Q: The target is a DUF4440 domain-containing protein from Sphingomonadales, possibly one domain of it: MDAALAGFTEAMDRCWLEQRFGDLAAYLAEDVVMVAPGGSQRISGLDAAIESYRAFMRRSEIRAFRAFDHIVTERGPAAVIEYGWHMAWADGDGEHEANGREILALARRDAGWRVIWRMQLTA

The starting binder is a nanobody: EVQLVESGGGLVQAGGSLGLSCSASGLILSDSDNGWYRQAPGKQREFVARIPPFFPQSYADTVKGRFTISRDNAKNTVYLQMNSLKPEDTAVYYCSSRTDSDTEYWGQGTLVTVSS

Here is the predicted structure of the unmutated complex.
């Protein structure tokens, strides 16, 4: 496994968790596609992806976030990372928590790996 | 003009199920933080469920495990599936949509009555 893939999701998640949204550009491709469970919702492009993180964090205070059970599959210039997560947060409607899984498809670019496709799985 | 229209309310026996829909015009729901709230007679409006873009759904403790929020972007519609209904679920149910500019829109509500 390419050493750059170890800790990739952890480094990417620190960007939005610490509200360093512009730094997500080091992890997301310009043409990234983000897909909701079942394929019913999608957005394309880096700016839209960053705004989805910014909008959520504007309304929410993160209590806890953990990612676990990472499965990395590397095939030449392509990789897939699947992992589970747990999040607890507060907003104007109270305290919340959820679990889920996420699949990231990555391509190797000149400056490193970039997420080109992200899909959420229902828990 | 933005409009949210709830439908699917009605009378149902305790233990039954009911599905609510919220159709939007003038607004693309996939880009919005969508929610369901309810107000029983003489009570304050309370949170039921919310589905933000690309982040986890959330539920009030009183409905967890019984209610499911979902969104169908092709139909520009948000749903609330209500199972194992109780008389205390009786309320007018409102859908809401909050845009990325933080403008919040509300529907007119649909009445759900759960009889014992």
């Amino acid at each position: 496994m390419d050493a750059a893939l170890a800790g990739f999701t952890e480094a990417m998640d620190r960007c939005w968790l610490e509200q360093r949204f512009g730094d997500l550009a080091a992890y997301l491709a310009e043409d990234v596609v983000m897909v909701a469970p079942g394929g019913s919702q999608r957005i394309s492009g880096l700016d839209a992806a960053i705004e989805s993180y910014r909008a959520f964090m504007r309304r929410s205070e993160i209590r806890a976030f953990r990612a676990f059970d990472h499965i990395v599959t590397e095939r030449g210039p392509a990789a897939v990372i699947e992992y589970g997560w747990h999040m607890a947060w507060a907003d104007g409607d109270g305290e919340h928590e959820a679990n889920g899984r996420e699949i990231l498809a990555l391509a190797r670019r000149d400056a490193g790996w970039r997420v080109i496709w992200r899909m959420q799985l229902t828990a | 003009e933005v409009q949210l229209v709830e439908s699917g309310g009605g009378l149902v026996q305790a233990g039954g199920s009911l599905g609510l829909s919220c159709s939007a015009s003038g607004l693309i729901l996939s880009d919005s933080d969508n929610g369901w709230y309810r107000q029983a007679p003489g009570k304050q409006r309370e949170f039921v469920a919310r589905i933000p873009p690309f982040f986890p759904q959330s539920y009030a403790d009183t409905v967890k495990g019984r209610f499911t929020i979902s969104r169908d972007n092709a139909k520009n519609t948000v749903y609330l599936q209500m199972n194992s209904l109780k008389p205390e679920d009786t309320a007018v149910y409102y859908c809401s949509s909050r845009t990325d500019s933080d403008t919040e829109y509300w529907g007119q509500g649909t009445l759900v009555t759960v009889s014992s």

Where do they meet?

A: On target helices carrying W16, Y53, F56, R58 and R59, strands carrying M34, I43, W85 and M87, and loops carrying Q41 and D93. The nanobody, numbered sequentially along its chain, contacts them through all three CDR loops and some framework. Every structure and change in binding here is computed, not measured. Each variant is compared with the template, the best design so far.

Q: What do P52G and F55R do in the binder's CDR2? P52 rests on target F56, and F55 on target W16, Y53 and F56.

A: The variant scores far below the template and has no reliable pose. Glycine may loosen the loop, while arginine brings charge into an aromatic pocket.

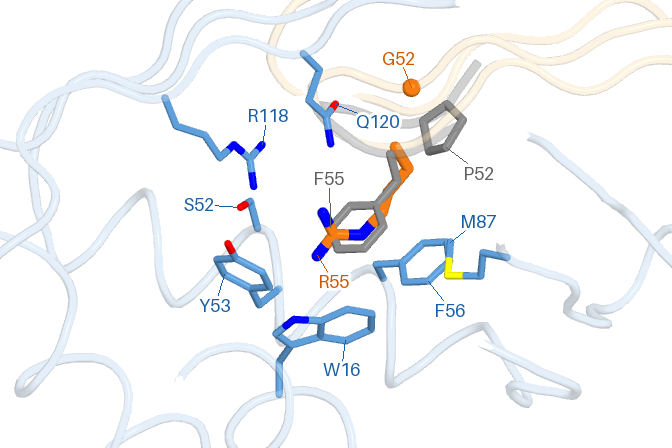
F55R and P52G near target W16, Y53 and F56, with old side chains gray, new ones orange and target residues blue. In every panel, a dashed line is a polar contact in that particular model; a bond that most other predictions lack is treated as absent in the text.

Q: And D31E with F55D? D31, in CDR1, grazes target Q41 and I43; F55 occupies that pocket.

A: This is a much poorer predicted binder, with no dependable placement. Burying a carboxylate among aromatic rings is probably costly.

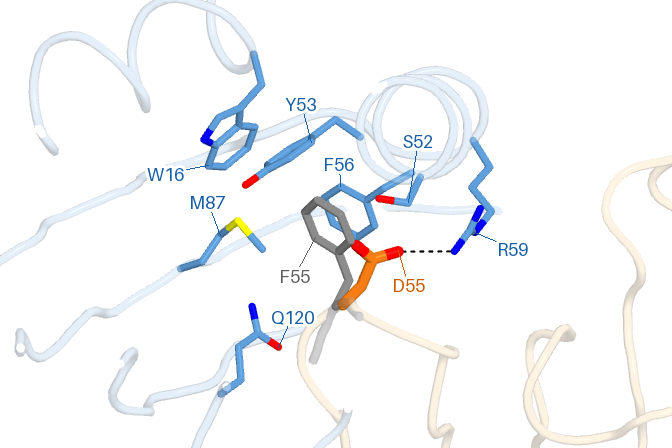
F55D with target W16, Y53 and F56.

Q: What about R98I and D100N in CDR3? R98 lies against target R59, and D100's backbone hydrogen-bonds to target R58.

A: The pair is superior by the score and becomes the template. I98 still lies against target R59, and N100 keeps the backbone bond. Removing repulsion between two arginines may help, though neither mutation is isolated.

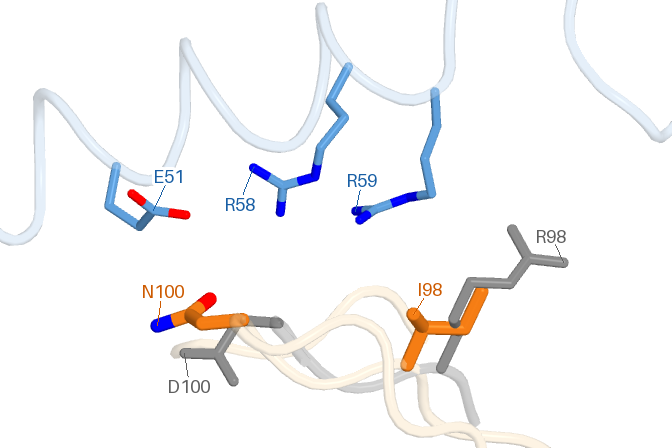
D100N and R98I with target E51, R58 and R59.

Q: How do F54Y, F55Y and I98V fare? In CDR2, F54 contacts target M34, V35, A36, Q41, R42 and I43, its backbone bonding to target R118 and Q120. F55 sits in the aromatic pocket, I98 against target R59.

A: They score far below the template. Y54 loses target Q41, R42 and the Q120 bond; Y55 trades target W16 for S52; V98 retains target R59. The added hydroxyls may not fit these largely nonpolar spaces.

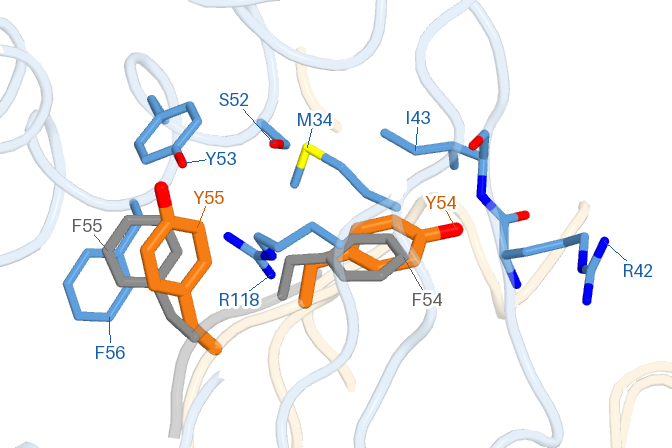
F54Y and F55Y with target M34, I43, Y53 and F56.

Q: Take F55Y, Q57W and Y59G, all in CDR2. F55 meets the target's aromatic trio, Q57 brushes target W89, and Y59 brushes target H96.

A: The result is greatly inferior by the score, and its pose is uncertain. The hydroxyl, tryptophan's bulk or glycine's flexibility could each unsettle the loop.

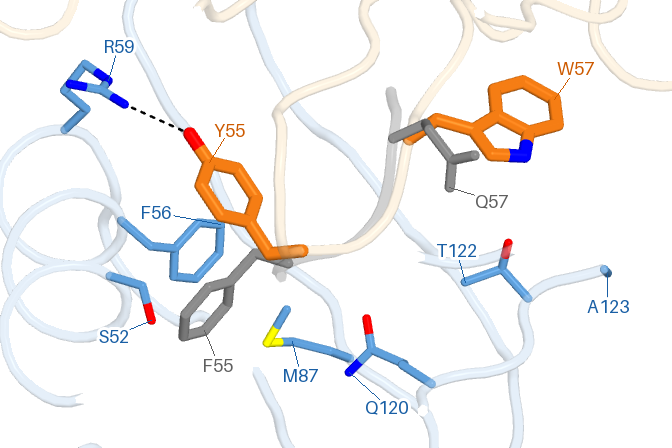
F55Y and Q57W with target S52, F56 and M87.

Q: What of R50N, F54Y and P56G? In CDR2, R50 forms a salt bridge with target D93, F54 lies along the M34 strand, and P56 nestles against target W85, M87, W89 and A98.

A: They make a far poorer predicted binder, lacking a trustworthy pose. Giving up both a charge pair and a rigid, well-packed proline plausibly contributes.

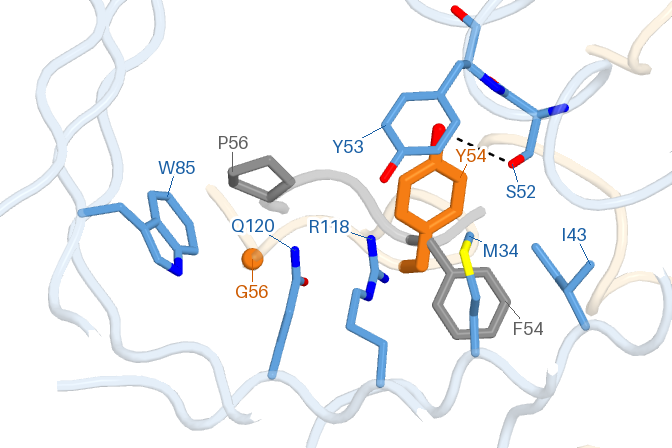
F54Y and P56G with target M34, I43 and W85.

Q: And D33E with N100A? D33, in CDR1, leans on target R59 and forms a salt bridge with it; N100's backbone bonds to target R58.

A: This variant scores below the template. E33 keeps the salt bridge but not the packing, and A100 keeps the backbone bond. These small differences leave the cause unclear.

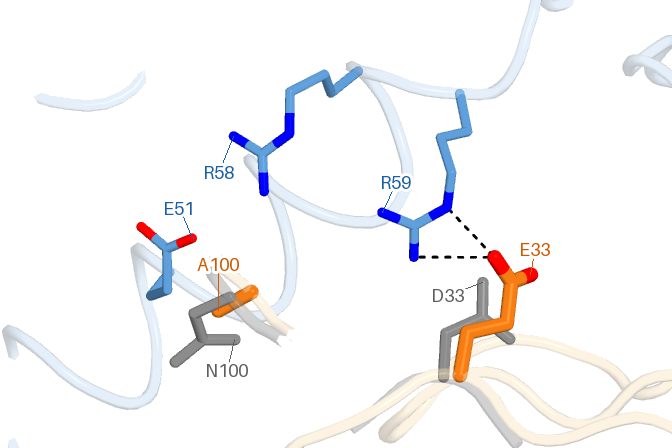
N100A and D33E with target E51, R58 and R59.

Q: How about I51H and I98F? I51, in CDR2, has no steady target contact, and I98 rests on target R59.

A: They are inferior by the score. H51 makes no steady contact either, and F98 stays on target R59, but binder F54 loses its bond to target Q120. Perhaps histidine shifts CDR2 from within.

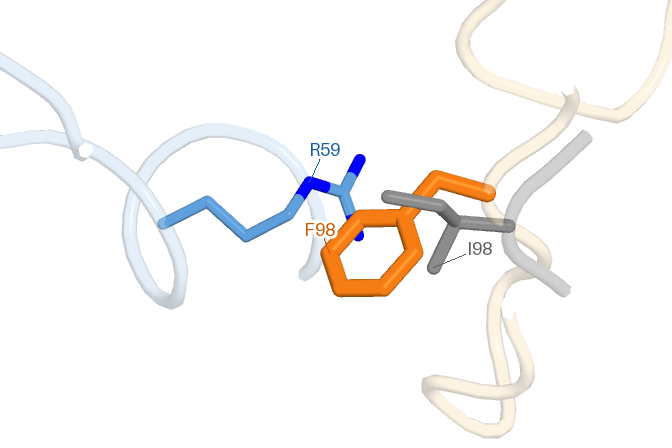
I98F with target R59.

Q: What happens with D33S and F54M? D33 pairs with target R59; F54 covers the target's M34 to A36 and Q41 to I43.

A: This is a better predicted binder, and both mutations carry forward. S33 hardly reaches target R59. M54 trades target R42 for S52, and its backbone bonds to target Q41 as well as R118 and Q120. Flexible methionine may fit better than a ring, although serine could contribute too.

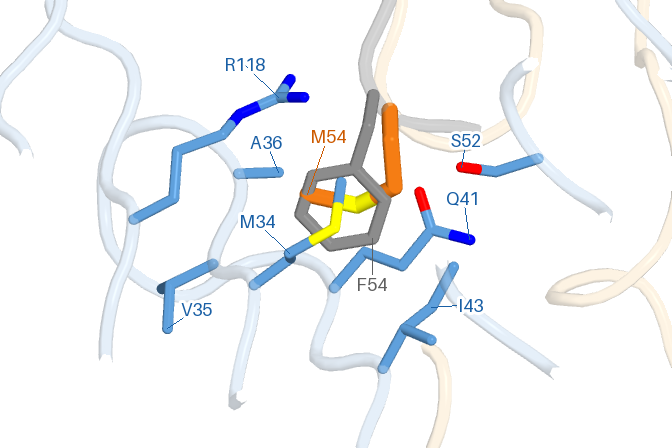
F54M with target M34, V35, A36, Q41, I43 and S52.

Q: Consider F55Y with P56E. F55 contacts target W16, Y53 and F56, and P56 the patch around target W85.

A: The score falls far below the template's, with no settled pose. Both mutations bring polar groups to hydrophobic surfaces, a likely penalty.

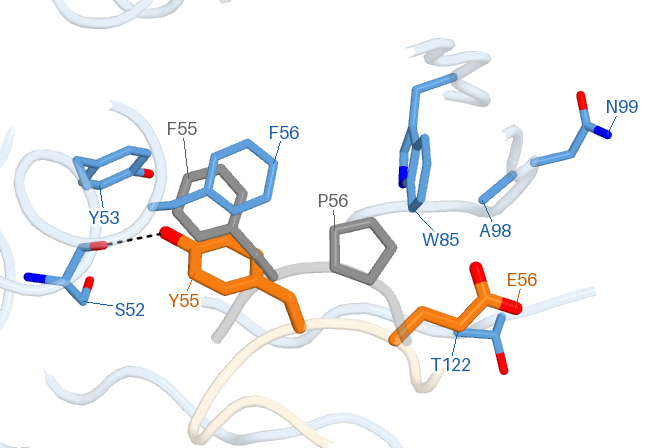
F55Y and P56E with target Y53, F56, W85 and A98.

Q: And Q57W, N100M and D102W? Q57 skims target W89 and A98, N100 bonds to target R58, and D102, in CDR3, forms salt bridges with target R58 and R59.

A: The variant is far inferior by the score and cannot be placed with confidence. Three larger side chains may crowd the interface's edges.

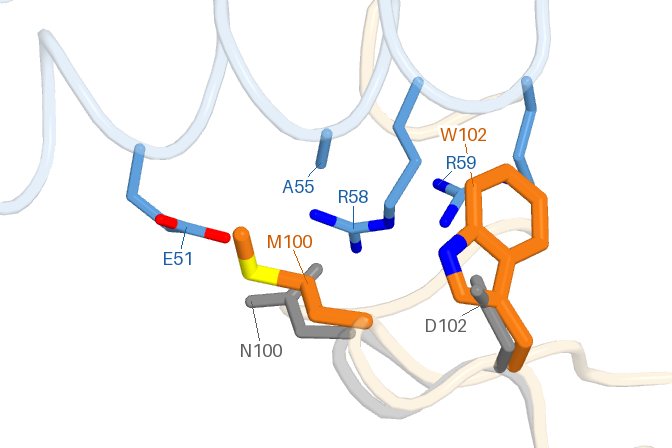
D102W and N100M, laid onto the earlier design's pose, with target E51, A55, R58 and R59.

Q: What do F55S and S58D give? F55 sits among the target's aromatic rings, and S58, in CDR2, touches target W89 and H96.

A: A much poorer predicted binder, without a credible pose. Serine would leave the pocket largely empty, and aspartate adds charge beside a tryptophan.

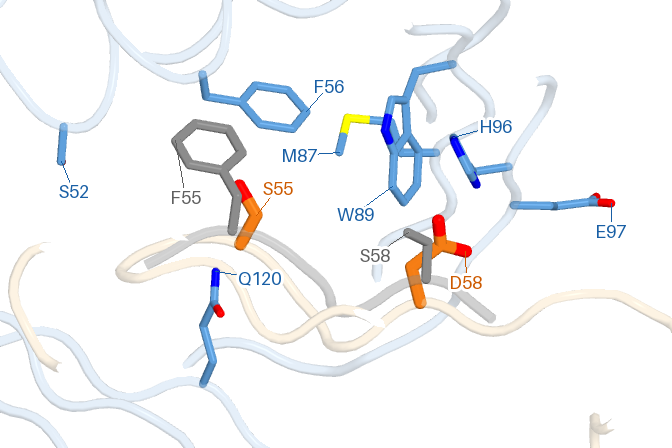
F55S and S58D with target F56, W89 and H96.

Q: How do S33N, F55L and I98V compare? S33 grazes target R59, I98 rests on it, and F55 occupies its pocket.

A: They score well below the template, and the pose is unreliable. Leucine is hydrophobic but lacks a flat ring, so it may fit the pocket poorly.

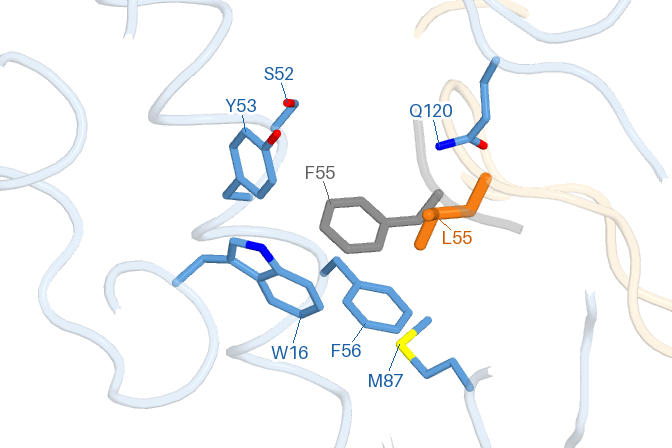
F55L with target W16, Y53 and F56.

Q: Suppose F55L and I98V, from those same contacts, come with T99N instead? T99, in CDR3, only brushes target R59.

A: That too is far inferior by the score, with no firm pose. Suspicion falls on the shared pair, but leucine's effect cannot be separated from valine's.

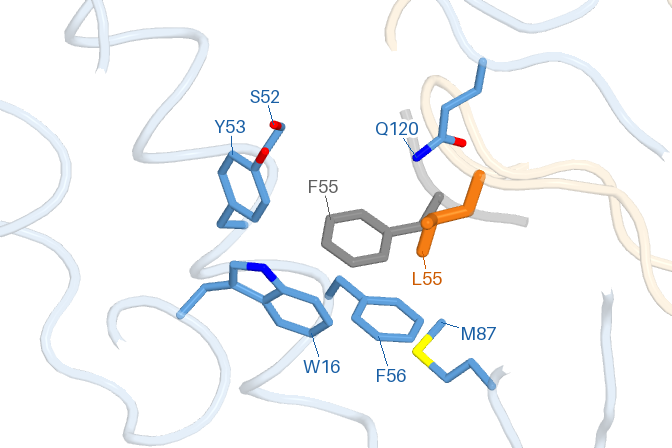
F55L with target W16, S52, Y53 and F56.

Q: What about F55Y, I98F and D102S? F55 meets the aromatic trio, I98 target R59, and D102 both target R58 and R59.

A: The variant scores far below the template, its placement unresolved. Tyrosine at 55 has now accompanied large losses with varied partners, suggesting that the pocket resists even one hydroxyl.

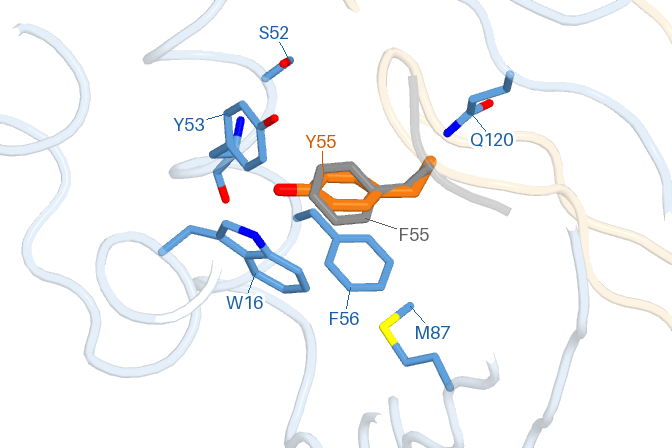
F55Y, laid onto the earlier design's pose, with target W16, Y53 and F56.

Q: And M54V with D102Y? M54 spans target M34, V35, A36, Q41, I43 and S52, with three backbone bonds; D102 pairs with target R58 and R59.

A: This is a poorer predicted binder. V54 gains target Y53 but loses V35, A36 and Q41, bonding only to target R118. Y102 lies against target A55 and R58. Binder S30 and N100 lose backbone bonds, while binder F55 gains target M87 and binder R50 nears the like-charged target R59. Valine is probably too short for this cleft.

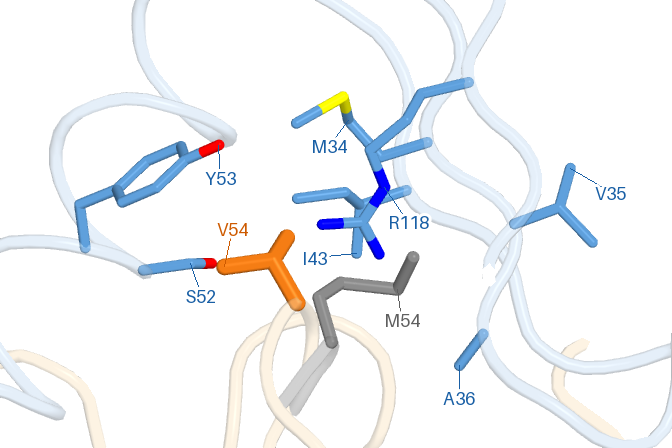
M54V with target M34, V35, A36, I43 and Y53.

Q: What do P53N, Q57S and D102N do? P53, in CDR2, lightly touches target Q41 and S52, Q57 skims target W89 and A98, and D102 holds its salt bridges.

A: They score above the template and are adopted. N53 hydrogen-bonds to target Q41 and contacts target S52, while S57 just brushes target W89 and N102 the two arginines. Binder R71 gains a backbone bond to target S40, and binder S30 loses its bond to target Q41. The new polar contacts may outweigh exposed salt bridges, which water weakens.

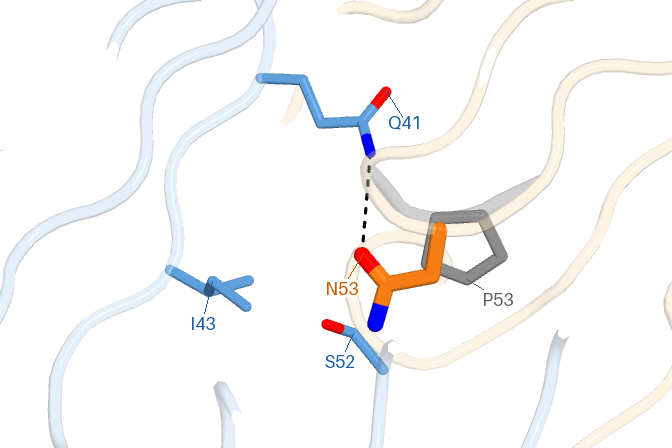
P53N with target Q41, I43 and S52.

Q: And R50F with I51Y? R50 pairs with target D93 but lies near target R59; I51 grazes target Q41.

A: The pair is inferior by the score. F50 rests on target R59 without the salt bridge, Y51 brushes target A36 and Q41, and binder M54 loses target V35 and its Q120 bond. The missing charge pair or a displaced CDR2 could be responsible.

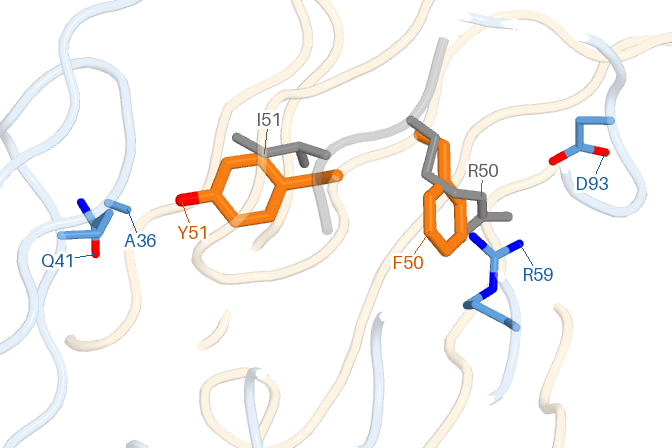
R50F and I51Y with target A36, Q41, R59 and D93.

Q: Which design is best overall?

A: The one carrying D33S, P53N, F54M, Q57S, R98I, D100N and D102N, a far better predicted binder than the start, with a confidently modelled interface: EVQLVESGGGLVQAGGSLGLSCSASGLILSDSSNGWYRQAPGKQREFVARIPNMFPSSYADTVKGRFTISRDNAKNTVYLQMNSLKPEDTAVYYCSSITNSNTEYWGQGTLVTVSS

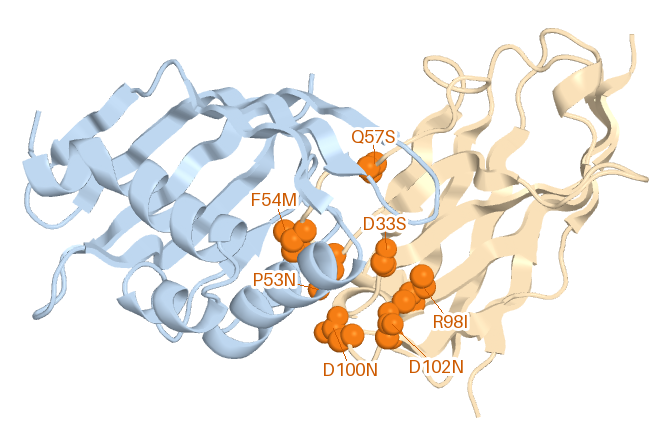
The final complex, target pale blue and binder pale orange, with side chains that differ from the start as orange spheres.

Q: What does this target want from a binder?

A: The predictions favor a hydrophobic CDR2 tip: methionine at 54 along target M34 to A36, phenylalanine at 55 against target W16, Y53 and F56, and prolines at 52 and 56 against target F56 and W85, respectively. Every variant replacing binder F55 scores far lower, although none changes it alone.

Around that core, they favor asparagine at 53 bonding to target Q41, supported by binder R71 and N73, and arginine at 50 pairing with target D93, beside binder Y37 and F47. Near target R58 and R59, neutral binder residues suffice: isoleucine at 98, asparagines at 100 and 102, and serine at 33. These choices emerge in groups, so individual credit is uncertain.

The things to avoid, by these predictions, are charged, hydroxyl-bearing or smaller side chains at 55, tyrosine or valine at 54, rings at 51, tryptophan at 57, and the loss of either core proline.